User: A phenylalanine on a helix of the DUF6922 domain-containing protein sits amid the side chains of a designed nanobody. What does this site want from a binder?

Target: MNDKNISPKDFSPHLFWDVDVATLDFEKHKIFVIRRVMEYGKLNDWHLLKSRFSMDEIKEAIISARSMDPKVVSFMSLLTNVPKESFRCYTNQQSTPTFYGY

Starting nanobody: QVQLQESGGGLVQAGGSLRLSCAVSGIDIEDYWLYWYRQAPGKQRELVAIITPYGIAAYADSAKGRFTISRDNTKNTVYLQMDNLKPEDTAVYYCNAGFGSADYWGQGTQVTVSS

The predicted pose of the binder on its target:
């Protein structure tokens, strides 16, 4: 179930240290938010993420991301039964974050 | 100096259980991704289970429903509970810890499941 009332400020502050949280839009910045939670989130951040986004949305964001920590890729591959070779960042030698890239 | 030491391997009958432990020294595992891999003779090393720093686990299909990865940050230890063991689970089991570019491996523990 997507809880549209969850906002970026409900997540741990350490996830978004380098941006103004008030400027984050979960629809426009979906991949960035999901990446930060997956790479650096705590348990509560994971629960909030799952409440805001479906597992399919989370999976698609990670599969399509230009850059992702390999540990997250391995985790999502096992969790969703998607081969690592299907993840864009796994096959890319070089991916550069552009918006909210830390 | 970082060390990962596996223990708990051995010989067990099919259908039996083993609990592997990986004691970690030299780092705090709290922020680390923790893994169990295995390698049978003549085969490539395969990922068995992962547990995230935030305590969420994922498993290879071969392990689902039978194996449980867990972590105890206060003891700096990661575990693999293996139930309903089968001969095809026979392998050397390795623990692995990762954070950023850091990547640490244990020396492995032998698990042998007889029929």
């Amino acid at each position: 179930m997507n809880d549209k009332n969850i906002s970026p400020k409900d997540f741990s502050p350490h996830l978004f240290w380098d941006v103004d949280v008030a400027t984050l839009d979960f629809e426009k910045h979906k991949i960035f938010v999901i990446r930060r939670v997956m790479e650096y989130g705590k348990l509560n951040d994971w629960h909030l993420l799952k409440s805001r986004f479906s597992m399919d949305e989370i999976k698609e964001a990670i599969i399509s991301a230009r850059s992702m920590d390999p540990k997250v890729v391995s985790f999502m591959s096992l969790l969703t039964n998607v081969p690592k070779e299907s993840f864009r960042c796994y096959t890319n030698q070089q991916s550069t974050p552009t918006f909210y890239g830390y | 100096q970082v060390q990962l030491q596996e223990s708990g391997g051995g010989l067990v009958q099919a259908g039996g259980s083993l609990r592997l432990s990986c004691a970690v020294s030299g780092i705090d595992i709290e922020d680390y991704w923790l893994y169990w891999y295995r390698q049978a003779p003549g085969k490539q090393r395969e990922l068995v289970a992962i547990i995230t720093p935030y305590g969420i686990a994922a498993y290879a299909d071969s392990a689902k429903g039978r194996f449980t990865i867990s972590r105890d940050n206060t003891k700096n230890t990661v575990y693999l509970q293996m139930d309903n063991l089968k001969p095809e689970d026979t392998a050397v089991y390795y623990c692995n810890a990762g954070f950023g570019s850091a990547d640490y491996w244990g020396q492995g523990t032998q698990v042998t499941v007889s029929s």

Expert: That is target Phe75, numbering each chain sequentially rather than by an antibody scheme. Binder Trp33 in CDR1 and Ile50, Thr52, Ile56 and Ala58 in CDR2 surround it. Nearby, binder Tyr54 lies against target Lys42, Leu43 and Trp46, while CDR1 and CDR3 meet target Lys71. All structures and effects here are computed, and none is confirmed by experiment.

User: What happens with p.Ile56Gly and p.Asp103Asn in the binder?

Expert: Ile56 rests on target Trp46 and Phe75, while Asp103 in CDR3 has no stable contact. Predicted affinity falls. Gly56 only grazes Phe75, and binder Tyr54 trades target Lys42 for Met38. Lost hydrophobic cover is the likely cause, though the swaps are not separated.

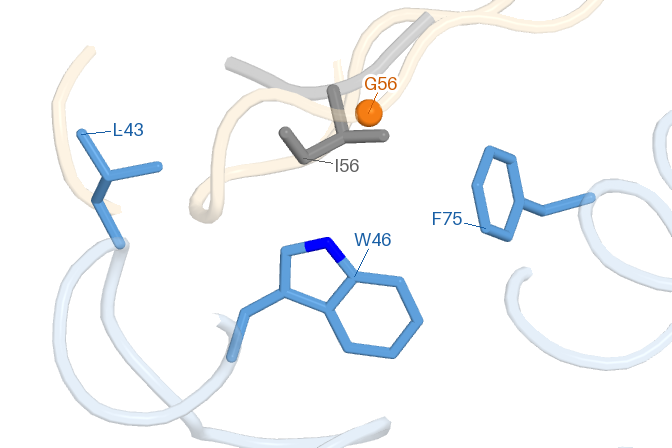
Binder p.Ile56Gly near target Leu43, Trp46 and Phe75, with the old side chain gray, the new one orange and target residues blue. In every panel, a dashed line is a polar contact in that particular model; the text goes by what most predictions agree on, which may be fewer bonds.

User: And p.Gly98Leu with p.Gly100Asp?

Expert: In CDR3, Gly98 brushes target Lys71, and the Gly100 backbone hydrogen-bonds to it. The calculation disfavors this mutant and gives it no reliable placement. The loop may depend on glycine's small size or flexibility.

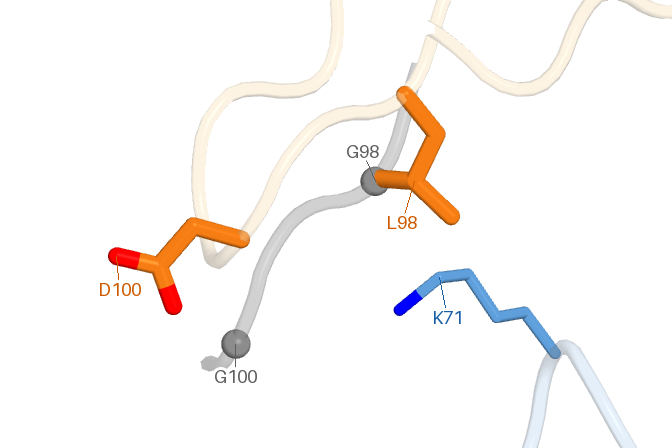
Binder p.Gly98Leu and p.Gly100Asp beside target Lys71.

User: How about p.Trp33Gln with p.Ala58Ile?

Expert: Trp33 covers target Lys71, Val72 and Phe75, and Ala58 nestles against Phe75, Leu78 and Leu79. The predicted effect is strongly negative, and the binding mode becomes uncertain. Removing a ring and crowding a snug position could each contribute.

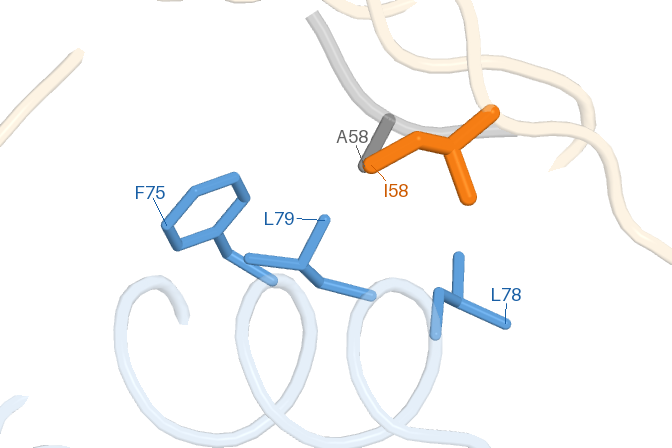
Binder p.Ala58Ile among target Phe75, Leu78 and Leu79.

User: What do p.Thr52Val and p.Tyr59Arg do?

Expert: Thr52 touches target Phe75, while Tyr59, also in CDR2, hardly reaches Leu78. Predicted affinity falls sharply, with no dependable model of the complex. Valine is about threonine's size, so the lost hydroxyl or the new charge may matter, but the contacts do not explain so large a drop.

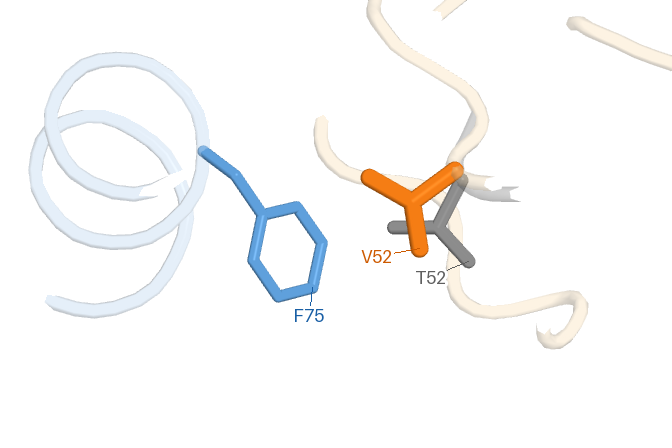
Binder p.Thr52Val by target Phe75, overlaid on the earlier design's pose.

User: What about p.Trp33Met alone?

Expert: This removes the indole lying across target Lys71, Val72 and Phe75. It is heavily disfavored by the calculation, which cannot place the binder with confidence. Methionine is hydrophobic too, so this position probably needs the flat, rigid face of a ring.

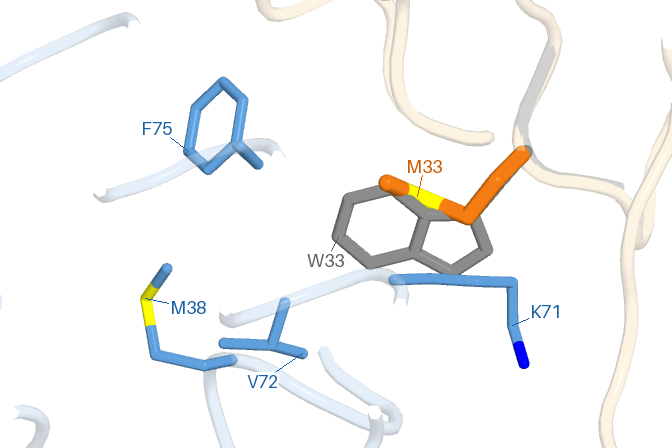
Binder p.Trp33Met, overlaid on the earlier pose, with target Met38, Lys71, Val72 and Phe75.

User: And p.Tyr59Arg paired with p.Gly100Phe?

Expert: Tyr59 skims target Leu78, and Gly100 makes its backbone bond to target Lys71. The predicted effect is negative. No trustworthy arrangement emerges, so the contacts cannot say whether the added charge or the added bulk is responsible.

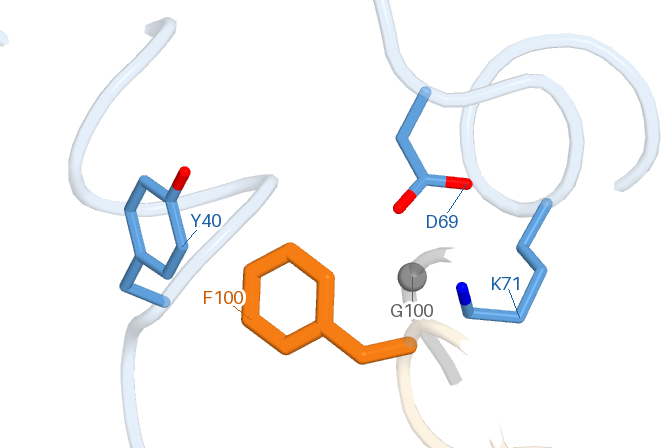
Binder p.Gly100Phe near target Tyr40, Asp69 and Lys71.

User: How does p.Thr52Ile with p.Ala58Arg fare?

Expert: Both original residues touch target Phe75, and Ala58 also meets Leu78 and Leu79. Predicted affinity falls steeply, leaving the docking unresolved. Both swaps add bulk where room seems scarce, and arginine brings charge to a nonpolar patch.

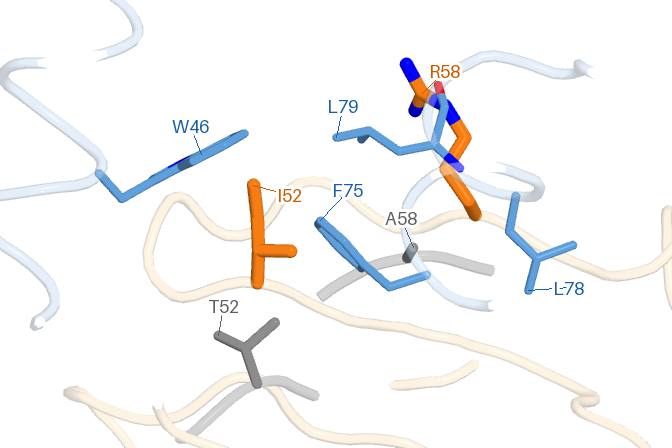
Binder p.Thr52Ile and p.Ala58Arg with target Trp46, Phe75, Leu78 and Leu79.

User: What does p.Ile56Thr do?

Expert: Ile56 bridges target Trp46 and Phe75. The calculation strongly disfavors the swap and settles on no clear complex. A shorter, polar side chain probably suits those rings poorly, although why it fares worse than the glycine-containing mutant is unexplained.

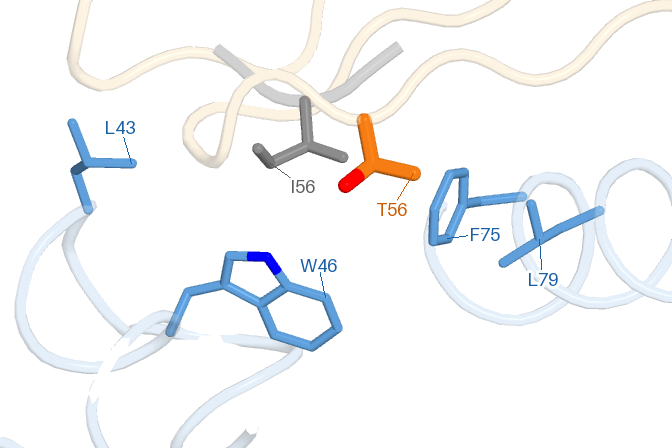
Binder p.Ile56Thr near target Leu43, Trp46, Phe75 and Leu79.

User: And p.Tyr35Phe?

Expert: Tyr35 in CDR1 leans on target Lys71. Predicted affinity rises, making this the best design so far, and Phe35 is carried forward. The ring still meets Lys71, so the contacts show no clear cause. Perhaps the hydroxyl is costly to bury without a partner.

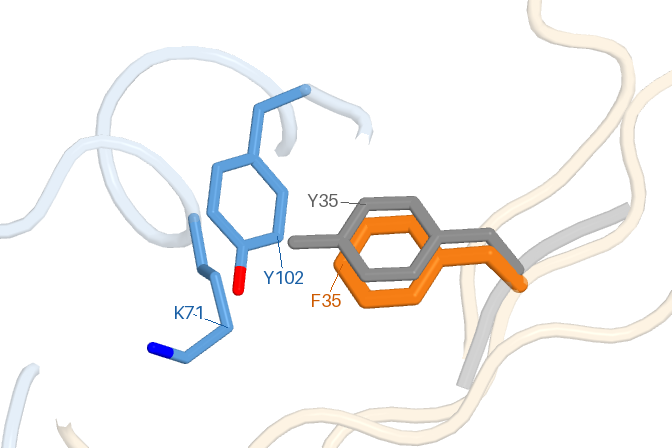
Binder p.Tyr35Phe with target Lys71 and Tyr102.

User: From there, what about p.Phe35Tyr with p.Gly100Arg?

Expert: Phe35 and the Gly100 backbone both engage target Lys71. The predicted effect is negative. Arg100 keeps the backbone bond and reaches target Tyr40, but Tyr35 now scarcely meets Lys71. The restored hydroxyl could account for the loss, leaving arginine's own effect unclear.

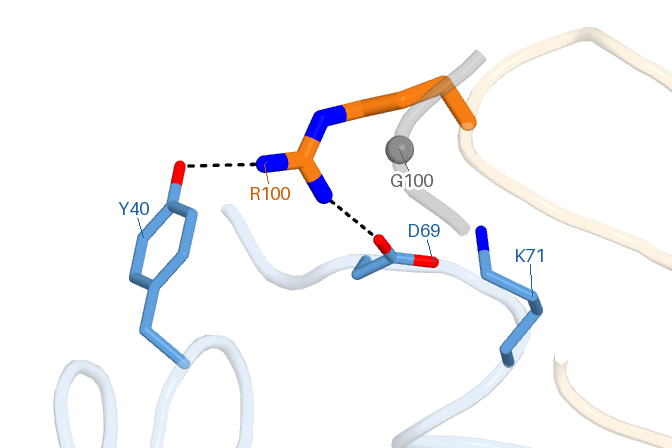
Binder p.Gly100Arg beside target Tyr40, Asp69 and Lys71.

User: What comes of p.Thr52Ala with p.Tyr54Phe?

Expert: Thr52 sits on target Phe75. In the best design so far, Tyr54 hydrogen-bonds to the backbone of target Val37 and Met38 and touches Gly41, Lys42, Leu43 and Trp46. This mutant is favored by the calculation, and both swaps are kept. Ala52 still meets Phe75, while Phe54 gives up the hydrogen bonds and lies against Met38, Lys42, Trp46 and Phe75. A smaller neighbor may let the ring settle toward Phe75, but neither swap can be credited alone.

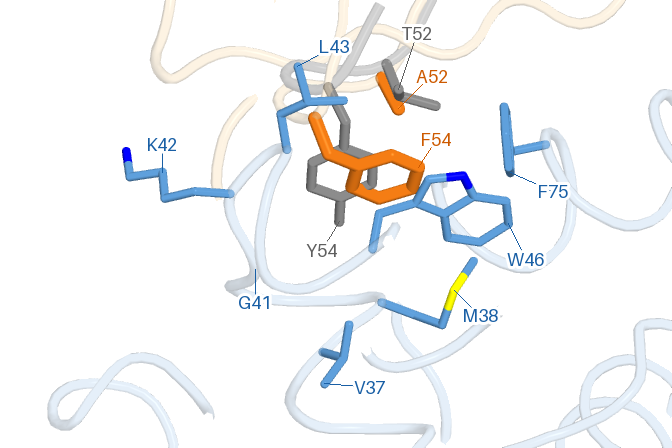
Binder p.Thr52Ala and p.Tyr54Phe with target Met38, Lys42, Trp46 and Phe75.

User: And p.Phe54Thr?

Expert: Phe54 spans target Met38, Lys42, Trp46 and Phe75. With threonine, predicted affinity falls. Thr54 reaches only target Leu43 and is probably too small to cover the same surface.

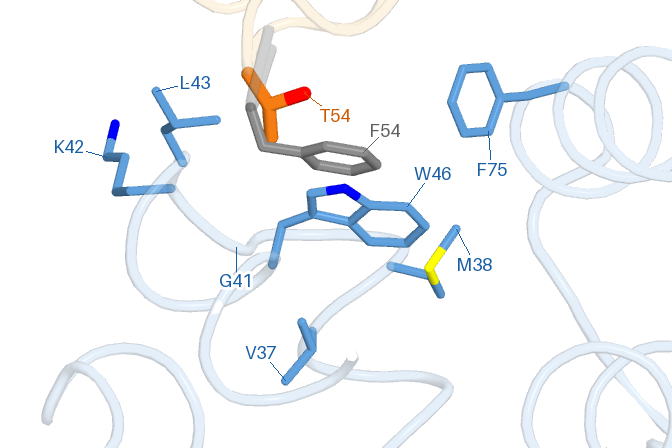
Binder p.Phe54Thr near target Met38, Lys42, Leu43, Trp46 and Phe75.

User: What about p.Phe54Ile?

Expert: The same ring leaves the same patch, now for a branched hydrocarbon. The calculation disfavors this too. Ile54 touches target Leu43 and Trp46 but misses Met38, Lys42 and Phe75, suggesting that a ring's reach and shape matter beyond hydrophobicity.

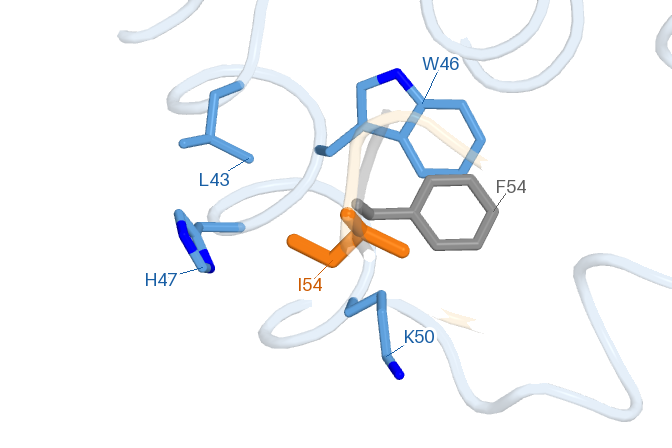
Binder p.Phe54Ile with target Leu43, Trp46, His47 and Lys50, the old binder overlaid on the new pose.

User: How do p.Phe35Tyr and p.Ile56Met fare together?

Expert: Phe35 contacts target Lys71, and Ile56 contacts Trp46 and Phe75. The predicted effect is negative. Tyr35 retains Lys71, while Met56 keeps Phe75 and exchanges Trp46 for Leu79. Target Lys42 also loses its contact with binder Phe54 and a salt bridge with binder Asp31. That side of the interface may loosen, though Tyr35 could explain the drop by itself.

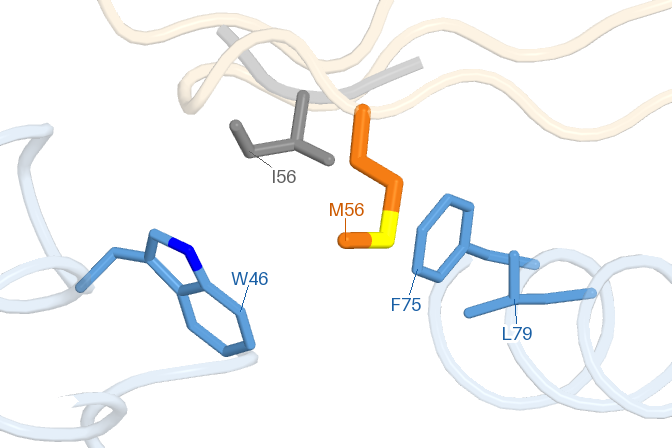
Binder p.Ile56Met among target Trp46, Phe75 and Leu79.

User: And p.Trp33Asn with p.Pro53Tyr?

Expert: Trp33 lies over target Lys71, Val72 and Phe75, and Pro53 in CDR2 just brushes Gly41. Predicted affinity falls a long way, and the binder's position becomes uncertain. This fits the other losses of the ring at position 33, although replacing proline may also reshape CDR2.

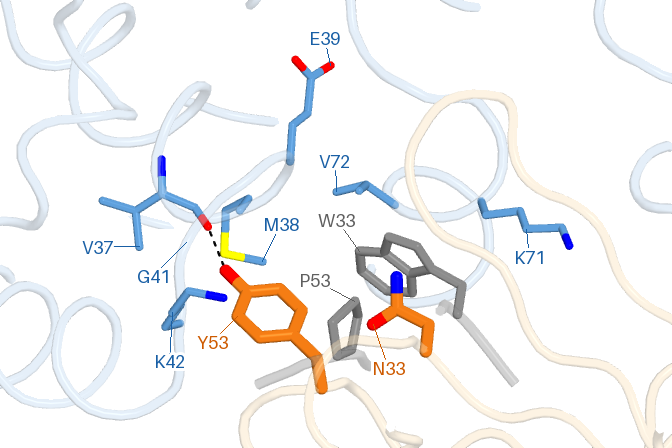
Binder p.Trp33Asn and p.Pro53Tyr near target Met38, Gly41, Lys71 and Val72.

User: How about p.Asp31Asn with p.Phe54Tyr?

Expert: Asp31 in CDR1 forms the salt bridge with target Lys42, and Phe54 rests against target Met38, Lys42, Trp46 and Phe75. Predicted affinity is about level, so the best design so far keeps Asp31 and Phe54. Asn31 makes no lasting contact, while Tyr54 hydrogen-bonds to the Met38 backbone and touches Lys42, Leu43 and Trp46. Either both swaps matter little, or the new hydrogen bond offsets the lost salt bridge.

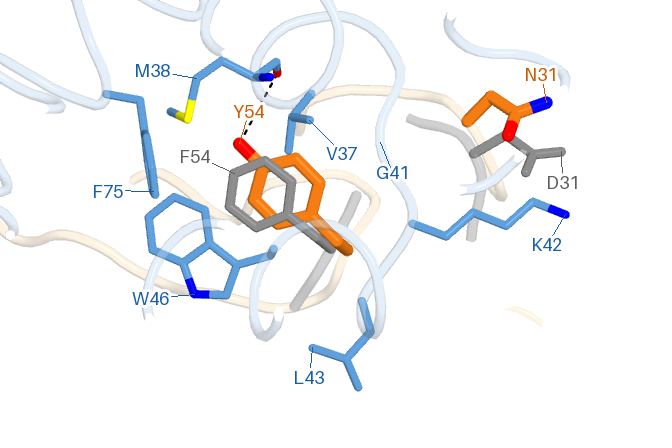
Binder p.Asp31Asn and p.Phe54Tyr with target Met38, Lys42, Leu43, Trp46 and Phe75.

User: What happens with p.Trp33Tyr and p.Phe99Lys?

Expert: Trp33 covers target Lys71, Val72 and Phe75, and Phe99 in CDR3 only grazes Lys71. The predicted effect is positive, so both swaps stay. Tyr33 preserves the packing and adds a hydrogen bond to the backbone of target Met38. Lys99 makes only glancing contact with target Asp69 and Lys71, but its surroundings change. Binder Gly100 moves its backbone bond from Lys71 to Asp69, binder Asp103 forms a salt bridge with Lys71, and binder Phe35 gains target Ser74. The new hydroxyl, a rearranged CDR3 or both could be responsible.

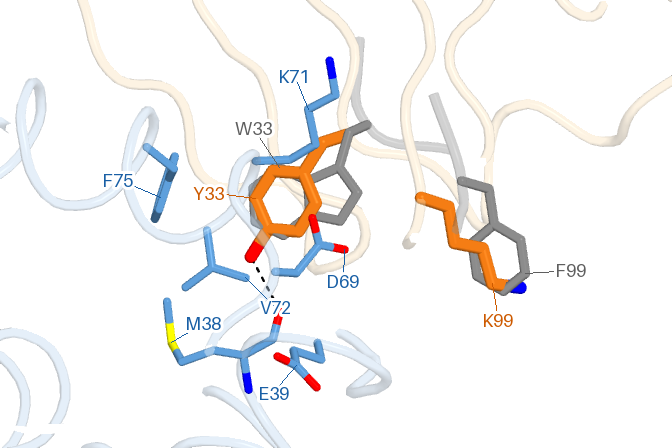
Binder p.Trp33Tyr and p.Phe99Lys with target Met38, Asp69, Lys71, Val72 and Phe75.

User: Which design is best overall?

Expert: That last mutant, which differs from the start by p.Trp33Tyr, p.Tyr35Phe, p.Thr52Ala, p.Tyr54Phe and p.Phe99Lys. Its predicted affinity is far above the starting nanobody's, and its interface is modelled with confidence.

Final nanobody: QVQLQESGGGLVQAGGSLRLSCAVSGIDIEDYYLFWYRQAPGKQRELVAIIAPFGIAAYADSAKGRFTISRDNTKNTVYLQMDNLKPEDTAVYYCNAGKGSADYWGQGTQVTVSS

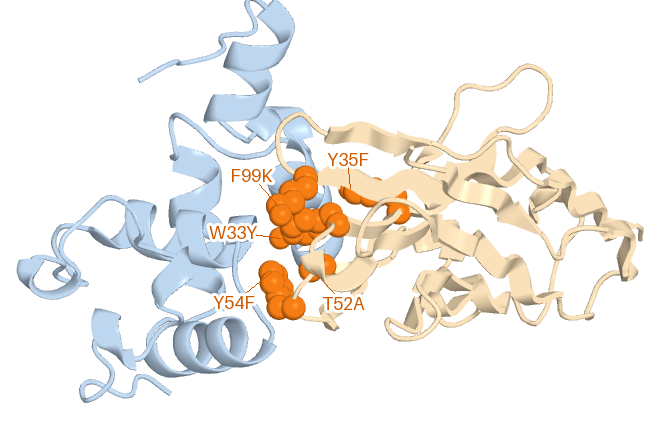
The whole final complex, with the target pale blue, the binder pale orange and the side chains that differ from the start as orange spheres.

User: So what does this target want from a binder?

Expert: The predictions favor a close, nonpolar fit around target Phe75, with aromatic rings at binder positions 33 and 54. Tyr33 covers target Lys71, Val72 and Phe75 while bonding to the Met38 backbone. Phe54 reaches across to target Lys42 and Trp46, and tyrosine may serve there too. At binder position 35, phenylalanine is preferred to tyrosine.

In CDR2, the calculation favors isoleucine at 56, between target Trp46 and Phe75, and the best design has small alanines at 52 and 58, though those two change only in paired swaps. Binder Ile50 and framework Leu47 complete the cover over target Leu78, but neither is varied.

Polar contacts border this core. Binder Asp31 pairs with target Lys42, binder Asn96 and Asp103 engage target Lys71, and the backbone of binder Gly100 bonds to target Asp69.

The predictions argue most clearly against losing the ring at 33 or 54 and against a small or polar residue at 56. With less certainty, they also disfavor added bulk at 52 and 58, arginine at 59, and replacing the CDR3 glycines at 98 and 100.